Substitutions in a minibinder against a bacterial DUF6922 domain-containing protein

The binder covers a mostly helical surface of a bacterial DUF6922 domain-containing protein, where aliphatic and aromatic side chains lie alongside polar and charged ones. It is 69 residues long and meets this surface with its second and third helices.

Target sequence: MTETLLPESLKKYFWDCDFKHLSMKNYAFFICERILNYGDIPSLHWLFTQIDRTFLTEVIINSKNLNDKTRNYWNLILYEP

Starting binder sequence: MSKIYEAIALGKALVKEPSEEAEKEFYEMLMEIFKEYEDDDDEEVQRKKAILTSLMFRLIEKKRELAAQ

Structure prediction before any mutation:
């Protein structure tokens, strides 16, 4: 498993924590939730390079922090054949 | 409306056969579409945006598979 530091462009989505201590090694679920809720296309593109479908599915199904718009949006994607 | 359908067609083609120049065009189209429809609550628009996002994810998956060969 490779430690991945977050691009600086993501800092705006993490206003409530110490951005420089975030990494995909330790905070992947939290980071995924935040970008799914608030991310723009470049941020989502980056996220998708860091996770696989199994992890994305687990976050969408199990997260208690996705807003209704985000959950509905991503549920449509999970059911795409 | 026609730009959304163009982007879907391009994304589908890219998932079959990725191309660096076409990927740049697809990405630019996604950014334009998502900005234009940023706050649109229409169910059909939401469905189309979800399809486009899924195509982006599938393209990244496809490229990952090719890189592992």
């Amino acid at each position: 498993m490779t430690e991945t530091l977050l691009p600086e462009s993501l800092k705006k989505y993490f206003w409530d924590c110490d951005f420089k201590h975030l990494s995909m090694k330790n905070y992947a679920f939290f980071i995924c939730e935040r970008i799914l809720n608030y991310g723009d296309i470049p941020s989502l593109h980056w996220l998708f390079t860091q996770i696989d479908r199994t992890f994305l599915t687990e976050v969408i199904i199990n997260s208690k922090n996705l807003n209704d718009k985000t959950r509905n949006y991503w549920n449509l994607i999970l059911y795409e054949p | 409306m026609s730009k959304i359908y163009e982007a879907i067609a391009l994304g589908k083609a890219l998932v079959k056969e990725p191309s660096e120049e076409a990927e740049k065009e697809f990405y630019e189209m996604l950014m334009e579409i998502f900005k234009e429809y940023e706050d649109d609550d229409d169910e059909e628009v939401q469905r189309k945006k979800a399809i486009l996002t899924s195509l982006m994810f599938r393209l990244i998956e496809k490229k990952r598979e090719l890189a592992a060969q």

All structures and effects on binding are a prediction model's estimates, not measurements. Each mutant is made from, and compared with, the running best, initially the starting design. Substituted residues always belong to the binder.

(1) The mutant p.Phe34Tyr/p.Phe57His changes Phe34 in helix 2, which rests on target Ile41, and Phe57 in helix 3, which lies against target Phe48, Arg53 and Leu56. On evaluation, the pair greatly hurts predicted binding. Both new rings keep these partners, and His57 hydrogen-bonds to target Arg53, but binder Glu61 exchanges its salt bridge with that arginine for a backbone hydrogen bond. Added polarity may suit these hydrophobic sites poorly, though neither substitution is isolated.

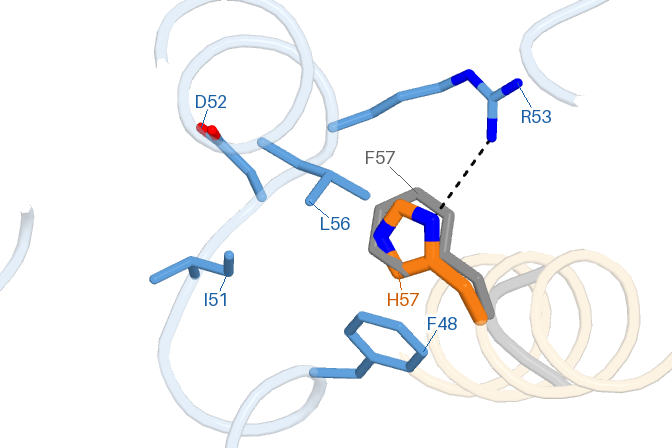
The p.Phe57His site near target Phe48, Arg53 and Leu56, with the old side chain gray, the new one orange and target residues blue. Each close-up shows one of several predicted models, with close polar atoms joined by dashes; only those that persist from model to model count as bonds in the text.

(2) In helix 3, p.Lys49Ala/p.Glu61Asp/p.Arg64His replaces a lysine touching target Tyr73, a glutamate paired with target Arg53, and an arginine hydrogen-bonded to the target backbone at Phe48 and Ile51. What this does to modelled binding is weaken it. Ala49 and Asp61 only graze their partners, and His64 rests on target Thr49. The shorter side chains probably cannot span the gap.

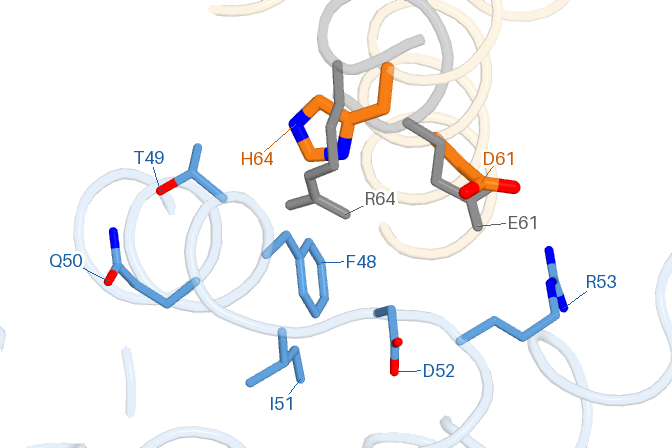
The p.Glu61Asp/p.Arg64His sites with target Phe48, Thr49, Ile51 and Arg53.

(3) In p.Gln46Ile/p.Ile51Lys/p.Arg64Lys, all in helix 3, the old residues respectively graze target Tyr73, graze target Glu80 and bond to the target backbone. Given these substitutions, the model expects improved binding, and the mutant becomes the running best. Lys51 forms a salt bridge with target Glu80, Lys64 bonds to the target backbone at Phe48, Thr49 and Ile51, and Ile46 remains peripheral. The new charge pair is a plausible contributor, but its share is unknown.

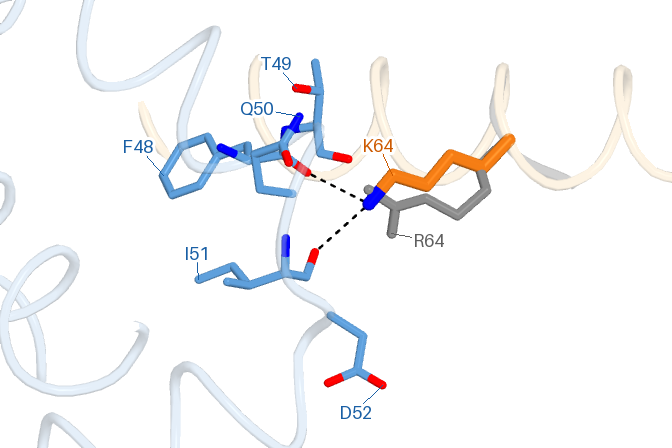
The p.Arg64Lys site with target Phe48, Thr49 and Ile51.

(4) The mutant p.Leu30Lys/p.Met31Arg/p.Phe57Tyr alters two helix 2 residues covering target Ile41, and the ring beside target Phe48, Arg53 and Leu56. The predicted consequence is that binding worsens sharply. The model cannot place the binder reliably, so no new contacts can be assigned. Burying a charge or a hydroxyl against hydrophobic surface may be responsible.

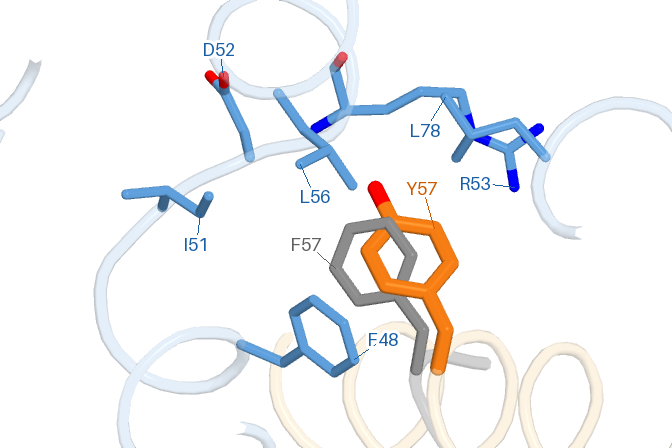
The p.Phe57Tyr site with target Phe48, Arg53, Leu56 and Leu78.

(5) Before p.Phe34Val/p.Lys49Arg/p.Glu61Arg, the three residues contact target Ile41, Tyr73 and Arg53, respectively. With these substitutions, the computed affinity falls. Val34 keeps its partner and Arg49 scarcely reaches its own. Arg61 turns to target Asp52 and the nearby backbone, while binder Lys64 loses some contacts. Replacing a salt bridge with a like charge is one likely cost.

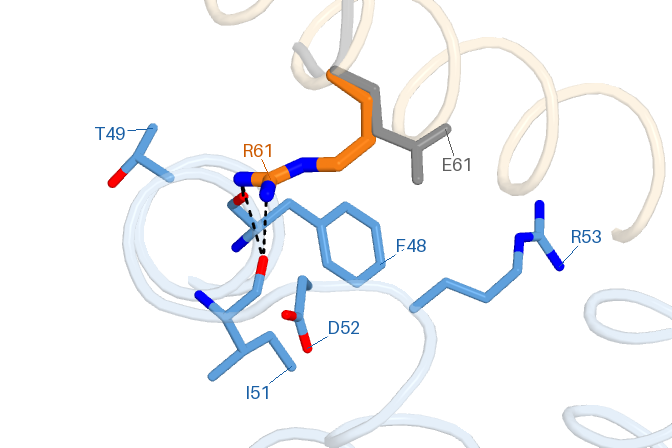
The p.Glu61Arg site with target Phe48, Ile51, Asp52 and Arg53.

(6) The helix 3 pair p.Arg58Trp/p.Ile60Gln replaces an arginine bonded to the backbone of target Pro81 and an isoleucine seated on target His45, Phe48 and Thr49. On evaluation, it badly hurts modelled binding. Trp58 leans on target Arg53, Gln60 hydrogen-bonds to target His45 but leaves Thr49, and binder Lys51 loses its salt bridge. The new bond apparently cannot repay the lost hydrophobic and polar contacts.

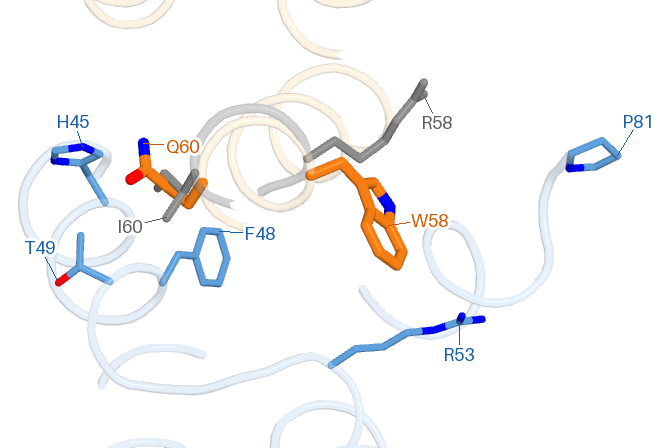
The p.Arg58Trp/p.Ile60Gln sites with target His45, Phe48, Thr49, Arg53 and Pro81.

(7) The substitution p.Glu28Ser affects a helix 2 residue with no lasting target contact. It leaves predicted binding about as it is and is not carried forward. Ser28 likewise stays clear of the target, which probably explains the tolerance.

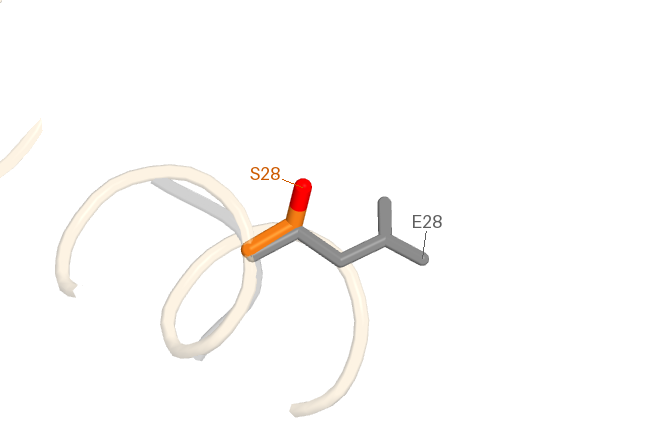
The p.Glu28Ser site, with no target residue near enough to draw.

(8) In p.Arg47Asn/p.Lys51Phe/p.Lys64Gln, the old Arg47 brushes target Glu80, Lys51 pairs with it, and Lys64 bonds to the target backbone. Given these changes, the model expects diminished binding. Asn47 skims target Leu76, Phe51 touches target Glu80 without a salt bridge, and Gln64 bonds only to the backbone of target Thr49. This suggests that positive charge matters at one or both lysines.

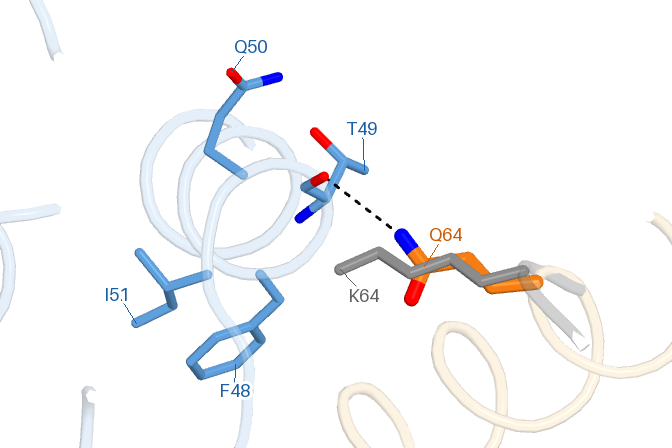
The p.Lys64Gln site with target Phe48, Thr49 and Ile51.

(9) The mutant p.Leu30Ala/p.Ser54Pro/p.Phe57Asn changes residues lying against target Ile41, Glu80 and the Phe48 patch, respectively. Here the predicted consequence is that binding worsens greatly. No dependable bound arrangement emerges. Proline may distort helix 3, and the other substitutions remove hydrophobic bulk, but these effects cannot be separated.

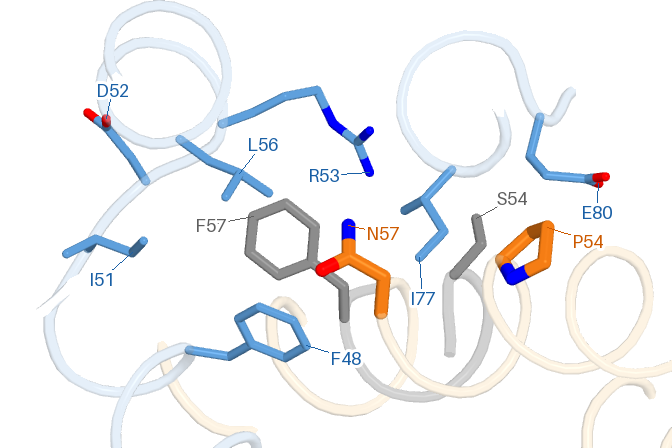
The p.Ser54Pro/p.Phe57Asn sites, laid onto the earlier design's pose, with target Phe48, Arg53, Leu56, Ile77 and Glu80.

(10) The substitution p.Met56Leu alters a helix 3 residue nestled among target Ile41, Leu44, His45 and Phe48. With it, the computed affinity stays about where it was, and methionine is retained. Leu56 reaches only target His45 and Phe48, while binder Tyr27 picks up target Ile41 and Pro42, perhaps compensating.

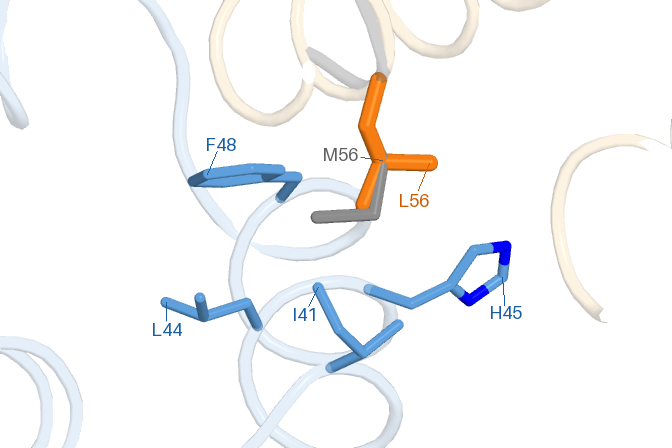
The p.Met56Leu site with target Ile41, Leu44, His45 and Phe48.

(11) In helix 2, p.Tyr27Leu replaces a ring resting on target His45. On evaluation, it helps predicted binding and joins the running best. Leu27 keeps the contact, and binder Glu23 gains a hydrogen bond to the same histidine. The smaller side chain may give the glutamate room to approach.

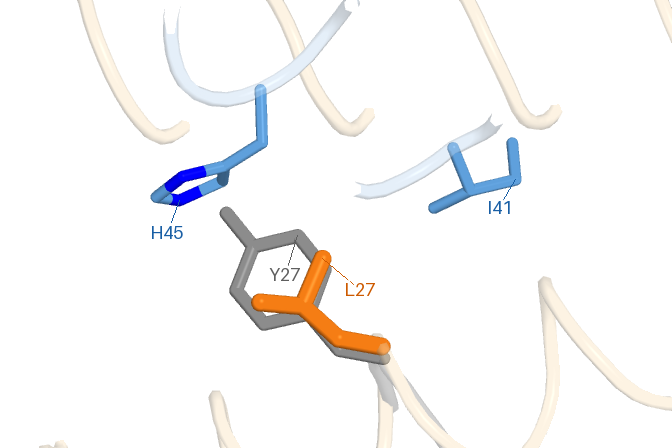
The p.Tyr27Leu site with target Ile41 and His45.

(12) The pair p.Met31Ile/p.Ala50Ser changes a methionine on target Ile41 and Pro42 and a helix 3 alanine on target Tyr73 and Leu76. What it does to modelled binding is weaken it. The partners are unchanged, so the contacts do not explain the result. A hydroxyl against hydrophobic surface, or branching near the backbone at position 31, could be unfavorable.

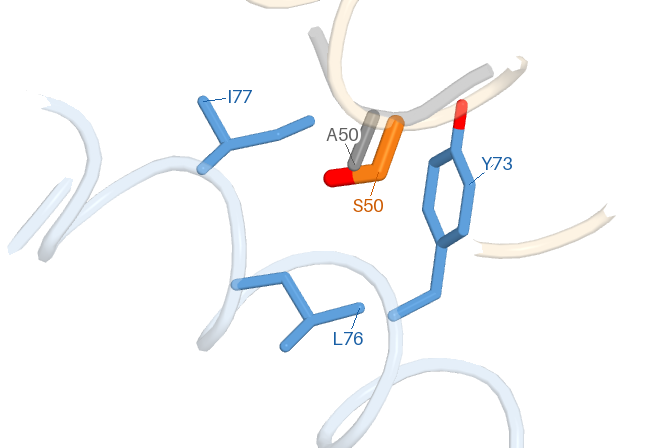
The p.Ala50Ser site with target Tyr73, Leu76 and Ile77.

(13) The mutant p.Met31Arg/p.Ala50Val starts from the same two residues and contacts. Given this pair, the model expects improved binding, and both substitutions enter the running best. Arg31 still covers target Ile41 and Pro42, while Val50 adds target Ile77 and Glu80, although the backbone of binder Lys49 loses its bond to target Tyr73. Valine probably fills the site better. Arginine at position 31 is evidently tolerated, which points toward the other substitutions in mutant 4.

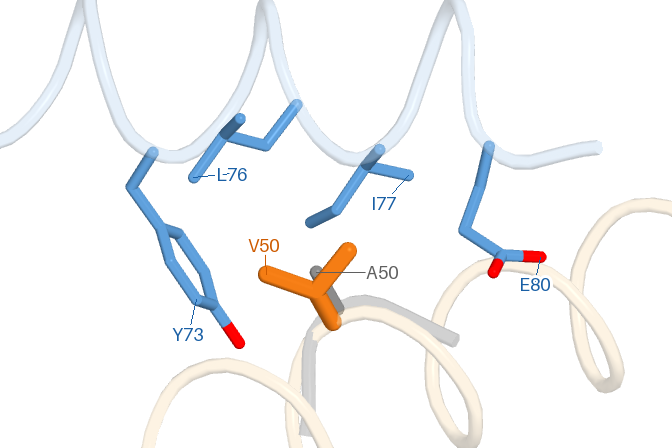
The p.Ala50Val site with target Tyr73, Leu76, Ile77 and Glu80.

(14) In p.Phe34Leu/p.Val50Ser/p.Lys64Ser, the old residues respectively contact target Ile41, the Tyr73 patch and the backbone around Phe48. The predicted consequence is that binding worsens severely. Leu34 keeps its partner, Ser50 loses target Glu80, and Ser64 makes no lasting contact. Reduced packing and lost hydrogen bonds probably outweigh the return of the bond from binder Lys49.

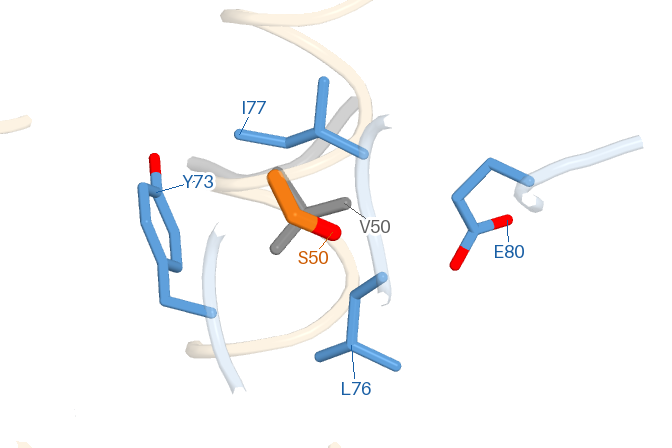
The p.Val50Ser site with target Tyr73, Leu76, Ile77 and Glu80.

(15) The substitution p.Arg31Gln changes the residue lying over target Ile41 and Pro42. With it, the expected affinity stays roughly level, and arginine is retained. Gln31 keeps both contacts, so charge seems unnecessary here, which indirectly supports valine as the source of the gain in mutant 13.

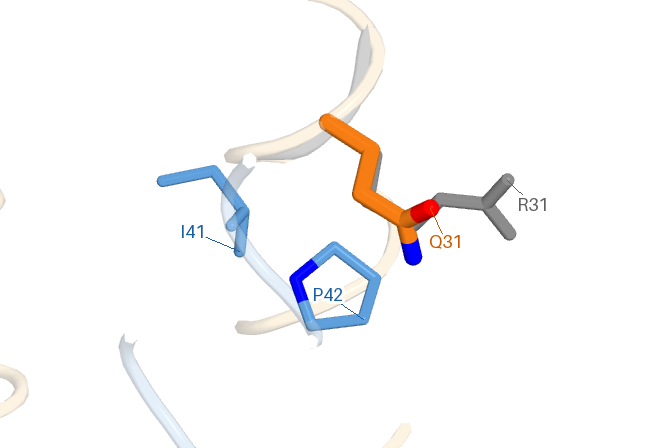
The p.Arg31Gln site with target Ile41 and Pro42.

(16) The substitution p.Met56Trp replaces the methionine among target Ile41, Leu44, His45 and Phe48. On evaluation, it greatly hurts predicted binding. Trp56 keeps those partners, but binder Glu23, Leu30 and Arg31 lose their contacts with target His45, Ile41 and Pro42, respectively. The bulky indole probably wedges helix 2 away from the target.

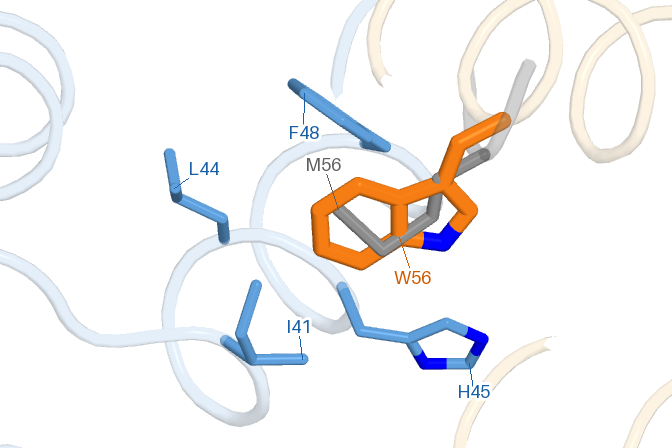
The p.Met56Trp site with target Ile41, Leu44, His45 and Phe48.

The overall best is mutant 13, which carries p.Tyr27Leu/p.Met31Arg/p.Gln46Ile/p.Ala50Val/p.Ile51Lys/p.Arg64Lys. Its predicted binding is far better than that of the starting design, and its interface is modelled with confidence.

Final binder sequence: MSKIYEAIALGKALVKEPSEEAEKEFLEMLREIFKEYEDDDDEEVIRKKVKLTSLMFRLIEKKKELAAQ

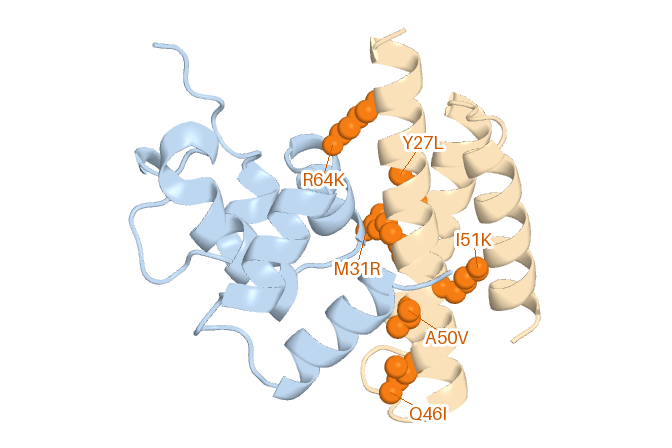
The final complex, with the target pale blue, the binder pale orange and side chains that differ from the start as orange spheres.

The predictions favor a closely fitted hydrophobic core. On helix 3, this means methionine or leucine at 56, with Phe57 and Ile60, around target Phe48, and a small nonpolar residue such as valine at 50 against target Tyr73, Leu76 and Ile77. Binder Thr53, never varied, sits between these patches and hydrogen-bonds to target Tyr73. On helix 2, Leu30 and Phe34 cover target Ile41, and leucine is preferred to tyrosine at 27, where binder Glu23 can then reach target His45. Position 31 accepts arginine or glutamine.

Around this core, the predictions favor long, charged binder side chains: Lys51 for target Glu80, Glu61 for target Arg53, and Lys64 and Arg58 for the target backbone. They clearly disfavor tryptophan at 56. With less certainty, because these substitutions came in combinations, they also disfavor polar residues at 30, 50, 57 and 60, proline within helix 3, and shortening, neutralizing or reversing the charged residues at 51, 61 and 64.